# Designing a minibinder against a SnoaL-like domain

An arginine on a loop of the target offers a binder two kinds of contact: a charged tip that can pair with acidic side chains, and a carbon stem that nonpolar ones can lie against. It belongs to a SnoaL-like domain-containing protein from Alphaproteobacteria, and the sequence here may be just one domain of that protein.

Target sequence: MSTPNSATISAFIHAQVQAWNQRDKKAFLAAYRKIAPGKLTIEYVGRSAPADGWAVLEQMWENTNAIVDIEEVLLSVNGSEAACHNINHMPSRDLKIHTVELYAFDGDDVNVRYFINNN

Starting binder, 67 residues: MTEEEILKKAAKYLIKVAKKRGIPVEKVTALDLDEEYDGELSDEEIDKIIIYQAFGRELIKEEVKKQ

Modelled complex:
Amino acid sequence: MSTPNSATISAFIHAQVQAWNQRDKKAFLAAYRKIAPGKLTIEYVGRSAPADGWAVLEQMWENTNAIVDIEEVLLSVNGSEAACHNINHMPSRDLKIHTVELYAFDGDDVNVRYFINNN
Amino acid sequence: MTEEEILKKAAKYLIKVAKKRGIPVEKVTALDLDEEYDGELSDEEIDKIIIYQAFGRELIKEEVKKQ
């Protein structure tokens, strides 16, 4: 599969957030399967090495989906890359976790790098 | 509190709660720590551990191995 265009990338970003907020695990994983039929790699920069993204998504879902809502603040798509700023809300703690997420798309492969505000 | 300091404290209390409840360390949440050891962890410390469990579990896992 060729590298997705900007419209496809934008649609993916919105769809996976929407699925997350709707607590729809099947739709969440399907969005990633559609955009990343090859290799999905996810790294928490400064906190983990790049790892198998499917395992990371499963752990992310299991650990946080029930208690976190995602607010999309900004999305910038340029060529085969996307940068977004999200606020991850954990209302039970009145906690807002800001992330900057960098997506690189290369054919069937997707690499995601999360930068988490360490305050 | 440094990252090293909070990770060491997180690992210490996660292990303690895991032993007390007879469950794997991976199943213990930051809120479980607060429940079992009320007053020993500040709200700021609990929030930081929550963030590490959500976005840095590998760092906690490595620190638990060192204990």
């Amino acid at each position: 599969m060729s590298t997705p265009n900007s419209a496809t990338i934008s649609a993916f970003i919105h769809a996976q957030v929407q699925a997350w907020n709707q607590r729809d695990k099947k739709a969440f994983l399907a969005a990633y399967r559609k955009i990343a039929p090859g290799k999905l790699t996810i790294e928490y920069v400064g906190r983990s090495a790049p790892a198998d993204g499917w395992a990371v998504l499963e752990q992310m879902w299991e650990n946080t989906n029930a208690i976190v809502d995602i607010e999309e603040v900004l999305l910038s798509v340029n060529g085969s890359e996307a940068a977004c700023h999200n606020i991850n809300h954990m209302p039970s703690r009145d906690l807002k976790i800001h992330t900057v997420e960098l997506y690189a798309f290369d054919g069937d492969d997707v690499n995601v790098r999360y930068f988490i505000n360490n305050n | 509190m440094t990252e090293e300091e909070i990770l060491k404290k997180a690992a210490k209390y996660l292990i303690k709660v895991a032993k007390k409840r007879g469950i794997p360390v991976e199943k213990v949440t930051a809120l479980d720590l607060d429940e079992e050891y009320d007053g020993e962890l500040s709200d700021e410390e609990i929030d930081k551990i929550i963030i590490y469990q959500a976005f840095g579990r590998e760092l906690i896992k490595e620190e638990v191995k060192k204990q």

Nothing here comes from a binding experiment; every structure and outcome is a prediction.

In the starting model, the binder's D43 and D47 form salt bridges with that arginine, R93, and its L31, I46 and I50 lie beside it. Binder residues I51 and F55 meet the target's strands, while Y52 and L59 rest against the target's R47. Each trial makes one substitution in the parent, meaning the best design so far, and is compared with it.

## Helix 3 and the start of helix 4

Trial 1. What does I50A do in the binder's helix 3?

Result: Predicted binding is weaker, so the parent stays. I50 lies against the target's M90 and R93. With alanine, the complex cannot be modelled confidently, so its contacts are unknown. A methyl group is plausibly too short to cover these long target side chains.

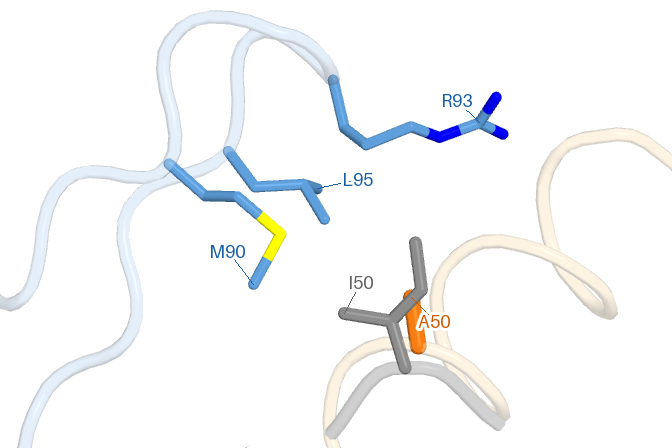
I50A beside the target's M90, R93 and L95, with the old side chain gray, the new one orange and target residues blue. Here and below, any dashes link polar atoms that lie close in one sampled model; a bond that most other predictions lack is treated as absent in the text.

Trial 2. How does R57P, early in the binder's helix 4, fare?

Result: It ranks better and becomes the parent. The arginine only grazes the target's Q59 and N63, whereas proline settles against Q59. Proline restricts the backbone and is often well suited to the first turn of a helix, so it may steady this segment as well as supply a compact contact.

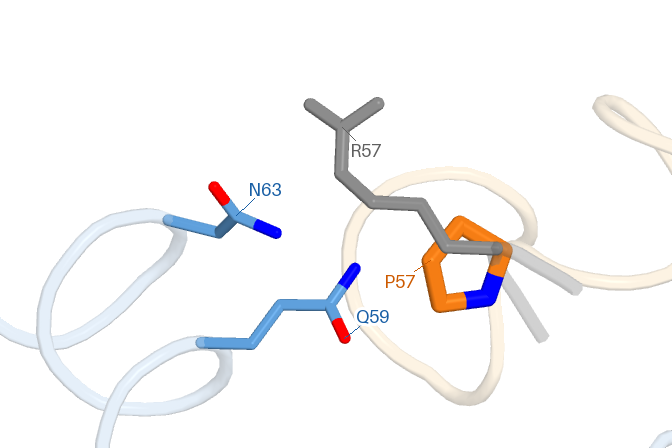
R57P with the target's Q59 and N63.

## The loop after helix 3, and helices 1 and 2

Trial 3. What follows from F55Y, in the binder's loop between helices 3 and 4?

Result: Predicted binding is about the same, and F55 is kept. Phenylalanine sits against N88, I97 and I116 on the target's strands, and its backbone hydrogen-bonds to the target's R47. Tyrosine preserves all this, also touches Y44 and forms a hydrogen bond to N88. Burying a hydroxyl costs it contact with water, which may cancel the benefit of the new bond.

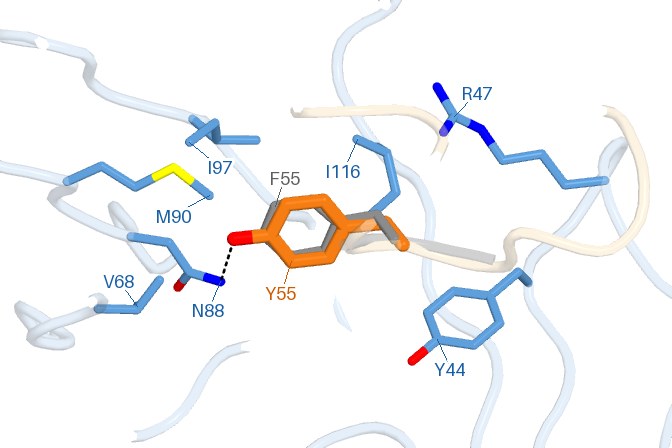
F55Y among target residues including Y44, R47, N88, I97 and I116.

Trial 4. What about F55M at the same position?

Result: This substitution is expected to hurt and is dropped. Methionine keeps the backbone bond to R47 and the packing on N88, I97 and I116, and it reaches the target's T99 too. The contacts alone therefore do not explain the loss. A flexible chain may fill the space less well than a rigid, flat ring.

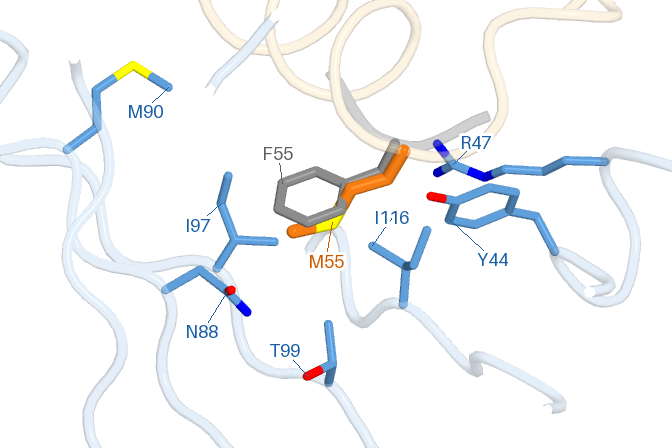
F55M with the target's R47, N88, I97, T99 and I116.

Trial 5. Does L31F, in the binder's helix 2, make a difference?

Result: The ranking is essentially unchanged, and the parent stays. Leucine only brushes the target's R93, while phenylalanine rests against it. Aromatic rings often pair well with arginine, but here the closer contact brings no clear predicted benefit.

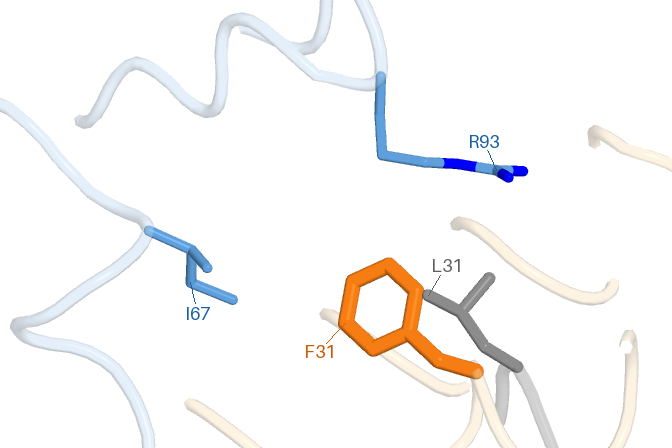
L31F near the target's I67 and R93.

Trial 6. What is the effect of Y13K in the binder's helix 1?

Result: It is a large predicted loss and is discarded. Y13 has no lasting contact with the target, yet the lysine variant yields no reliable model of the complex. Interface contacts cannot account for this. The tyrosine may support the binder's own fold in a way that a charged, flexible lysine cannot.

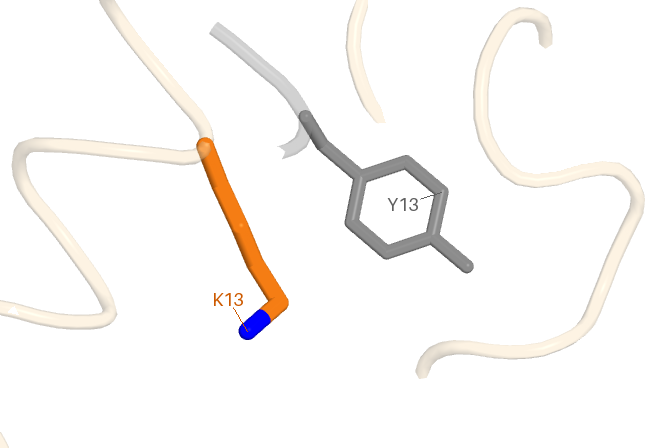
Y13K, with no target residue near enough to be drawn.

Trial 7. How does L31D compare with the parent?

Result: It ranks about level and is not kept. Aspartate could in principle pair with the target's R93, but it makes no persistent target contact, giving up even leucine's light touch. Elsewhere, the binder's A30 takes up contact with R93 as I50 loses it, and I51 meets the target's L95. These shifts appear to leave the overall balance intact.

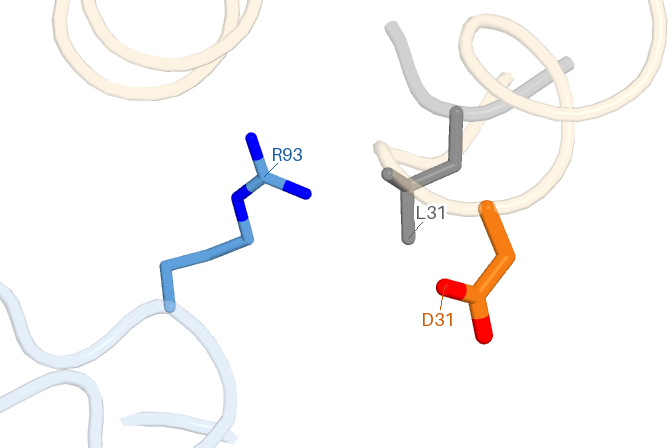
L31D and the target's R93.

Trial 8. Back in the binder's loop, what does F55L do?

Result: Predicted binding is far weaker, and F55 stays. The parent's ring lies against the target's N88, I97 and I116, but leucine gives no trustworthy arrangement to compare with it. Leucine is nonpolar too, so that property seems insufficient. Its shorter, branched shape probably fits this surface poorly.

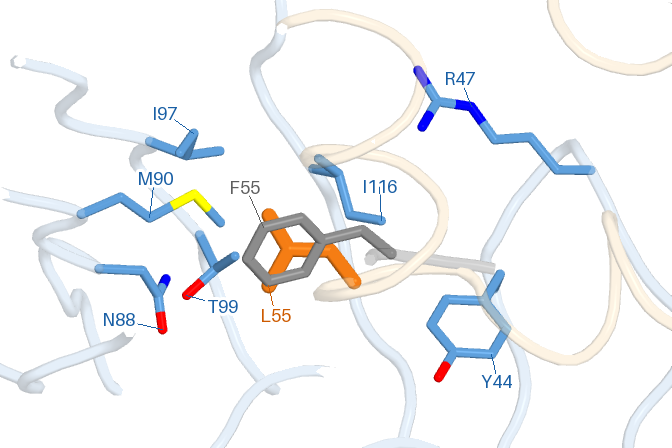
F55L among target residues including Y44, N88, I97 and I116.

Trial 9. How does F55Q fare?

Result: It ranks far worse and is set aside. The model is too uncertain to show what replaces phenylalanine's packing on the target's strands. Glutamine removes the ring and would bring a polar amide toward I97 and I116. Taken together, the variants at position 55 suggest a preference for an aromatic ring, with methionine only a partial substitute.

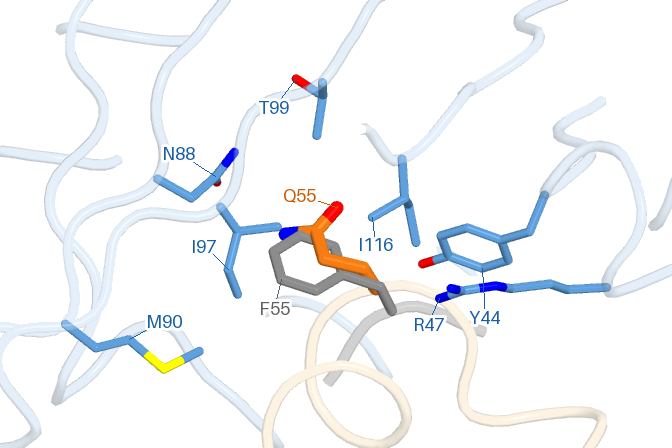
F55Q with the target's Y44, N88, I97, T99 and I116.

Trial 10. What happens with L31I in the binder's helix 2?

Result: No clear change in binding is predicted, so L31 remains. Isoleucine skims the target's R93 just as leucine does. With aromatic, acidic and branched replacements all ranking alike, position 31 appears to contribute little in this parent.

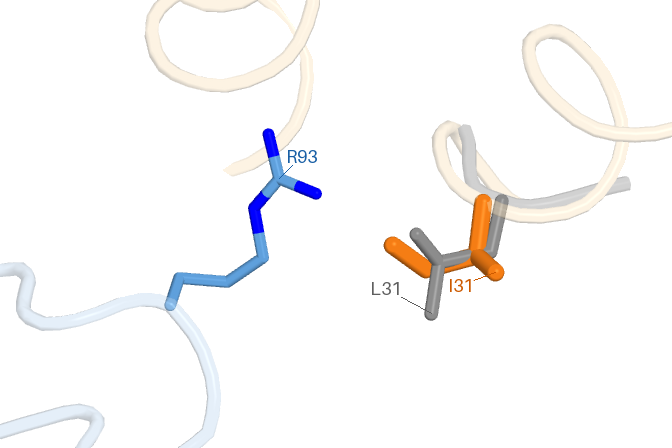
L31I next to the target's R93.

## Along helices 3 and 4

Trial 11. What does I51V do in the binder's helix 3?

Result: It ranks much like the parent and is not carried forward. Both side chains touch I97 on a target strand. Valine keeps isoleucine's branched, nonpolar character with one carbon fewer, and that seems enough for this contact.

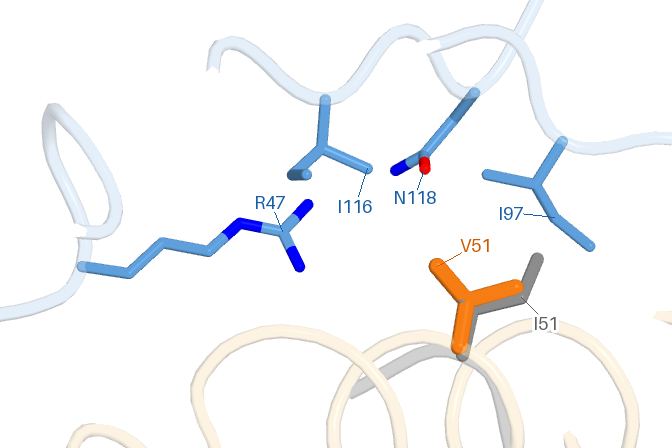
I51V with the target's R47, I97, I116 and N118.

Trial 12. What follows from P57G in the binder's helix 4?

Result: The substitution is predicted to weaken binding, so proline stays. P57 rests on the target's Q59, while glycine holds no stable contact with the target. Glycine also loosens the backbone. Either effect could explain why proline ranks above both glycine and the original arginine, and these trials cannot separate them.

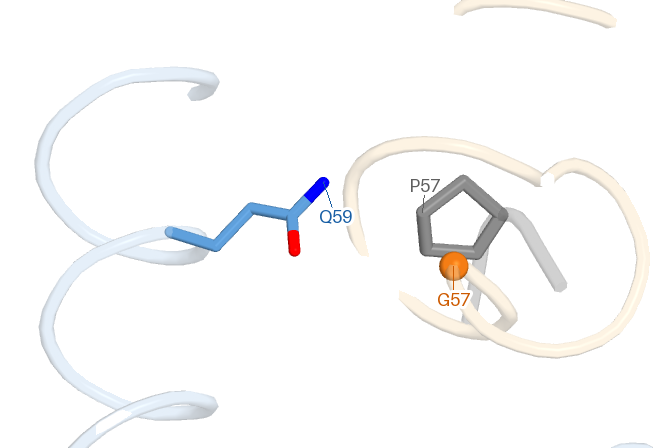
P57G beside the target's Q59.

Trial 13. How does I50E, in the binder's helix 3, compare?

Result: It is a predicted loss and is not kept. Glutamate retains isoleucine's packing on the target's M90 and R93 and adds a salt bridge to R93, while the binder's I51 gains contact with L95. These contacts do not explain the outcome. One possibility is that a negative charge is costly beside nonpolar M90 and close to the binder's own D47.

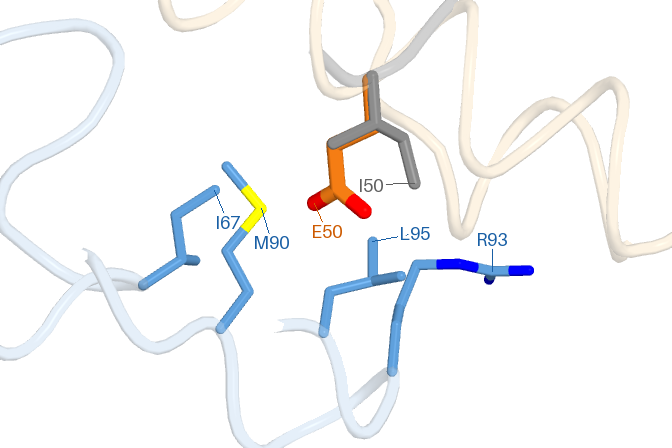
I50E with the target's I67, M90, R93 and L95.

Trial 14. And what about I50R?

Result: Predicted binding holds roughly steady, and I50 is retained. Arginine stays against the target's M90 but loses the contact with R93. Elsewhere, the binder's T29 meets the target's E62 and N63, and A30 forms a backbone-to-backbone hydrogen bond with N63, which may compensate. Alongside the alanine and glutamate results, this suggests that position 50 suits a side chain long enough to cover M90 and free of negative charge.

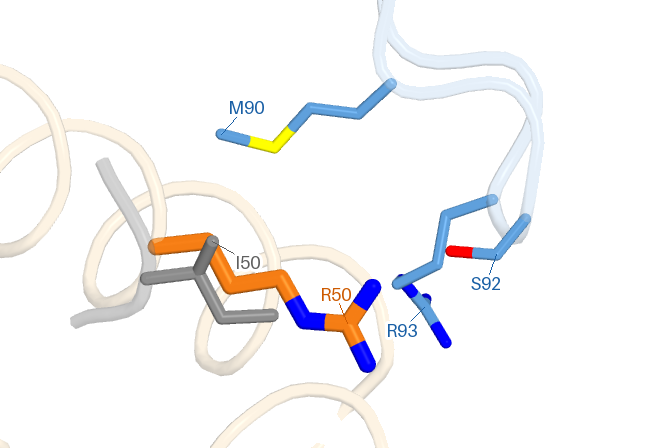
I50R near the target's M90, S92 and R93.

Trial 15. What is the effect of I46L, a turn earlier in the binder's helix 3?

Result: Predicted binding is much stronger, and this design is the new parent. In the previous parent, isoleucine makes only glancing contact with the target's R93; leucine lies properly against it. Further away, the binder's T29 meets the target's N63, and the backbone of A30 hydrogen-bonds to N63.

Leucine branches further from the backbone than isoleucine and is generally more comfortable in a helix, so it may seat the binder better. Similar N63 contacts appear with I50R without a predicted gain, so they are unlikely to be the whole explanation.

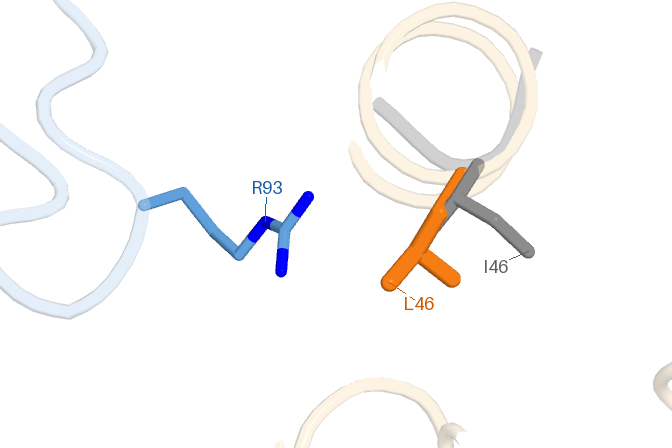
I46L beside the target's R93.

## Helices 2 and 4

Trial 16. What does A30L do at the start of the binder's helix 2?

Result: It is expected to help and is carried forward as the parent. Alanine's backbone hydrogen bonds to the target's N63 survive, and leucine adds packing against T64 and I67. A larger nonpolar side chain plausibly covers surface that alanine cannot reach.

Other contacts shift too. The binder's K27 forms a salt bridge with the target's E62, and D34 gives up its salt bridge with R93 while coming to rest on M90. The binder's I50 moves from R93 to L95, which I51 no longer touches. The predicted gain may owe something to this rearrangement.

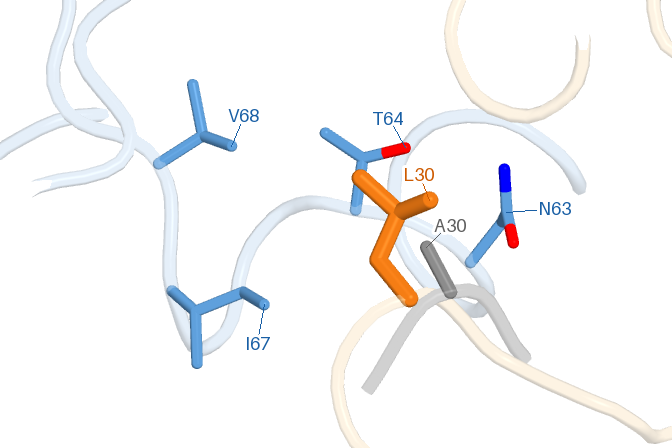
A30L with the target's N63, T64, I67 and V68.

Trial 17. How does L59V fare in the binder's helix 4?

Result: The two designs rank about equally, so L59 stays. Valine leans on the target's R47 as leucine does. A smaller nonpolar side chain appears sufficient against this loop arginine.

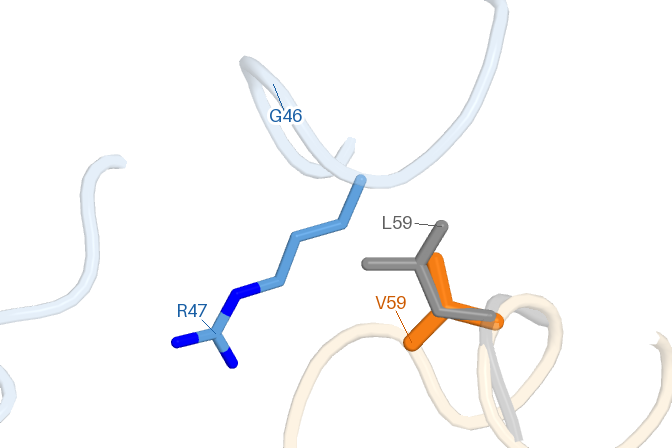
L59V near the target's G46 and R47.

Trial 18. What comes of L59H?

Result: It ranks worse, and the parent is kept. Histidine maintains the packing on the target's R47 and adds a hydrogen bond to its backbone. The binder's I51 gains a backbone hydrogen bond to R47 and contact with L95, but Q53 loses its packing on the target's N63. That lost contact, or the cost of placing a polar ring where leucine and valine both fit, may outweigh the new bonds.

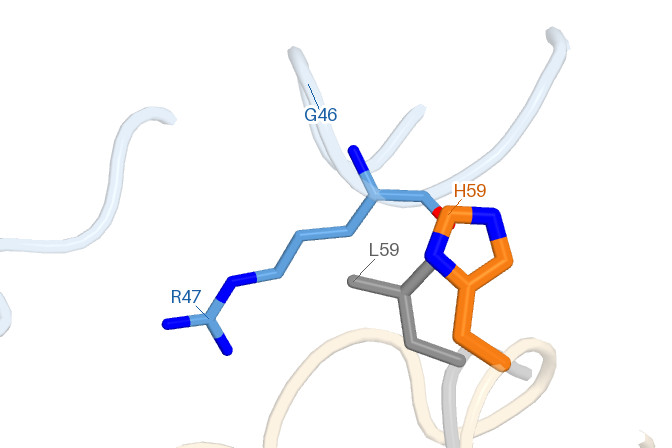
L59H with the target's G46 and R47.

## The whole interface

The best design overall carries R57P, I46L and A30L. It ranks far better than the start, and its interface is predicted with confidence.

Final binder: MTEEEILKKAAKYLIKVAKKRGIPVEKVTLLDLDEEYDGELSDEELDKIIIYQAFGPELIKEEVKKQ

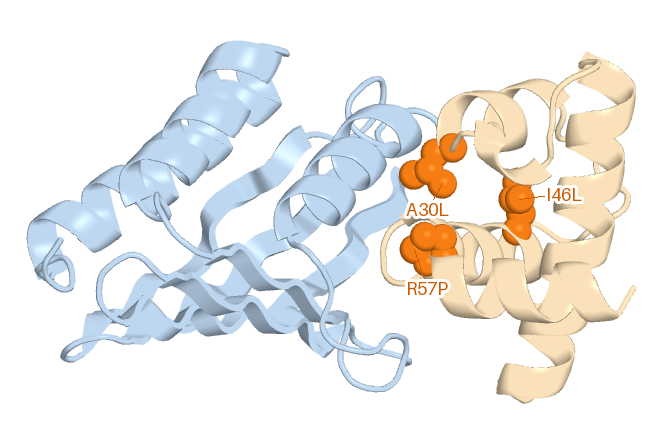
The final complex, with the target pale blue, the binder pale orange and the side chains that differ from the start as orange spheres.

The predictions favor an aromatic ring at binder position 55, either phenylalanine or tyrosine. In the final model, F55 lies against the target's Y44, N88, I97, T99, Y114 and I116, with its backbone bonded to R47.

Around the target's R93, they favor leucine at binder position 46 and a long side chain at 50, isoleucine or arginine, to cover M90. The binder's D43 and D47 supply salt bridges to R93, although no trial tests their importance.

Along the target's Q59 to I67 stretch, the models prefer proline at binder position 57 and leucine at 30, whose backbone bonds to N63. Branched nonpolar side chains suit binder positions 51 and 59, facing the target's I97 and R47, and position 31 tolerates every replacement tried.

The predictions argue against nonaromatic residues at 55, alanine or glutamate at 50, glycine at 57, histidine at 59, and lysine in place of Y13, even though that tyrosine lies off the interface. Across these trials, the predicted gains come with well-fitted nonpolar side chains, and a new hydrogen bond or salt bridge is no guarantee of a better ranking.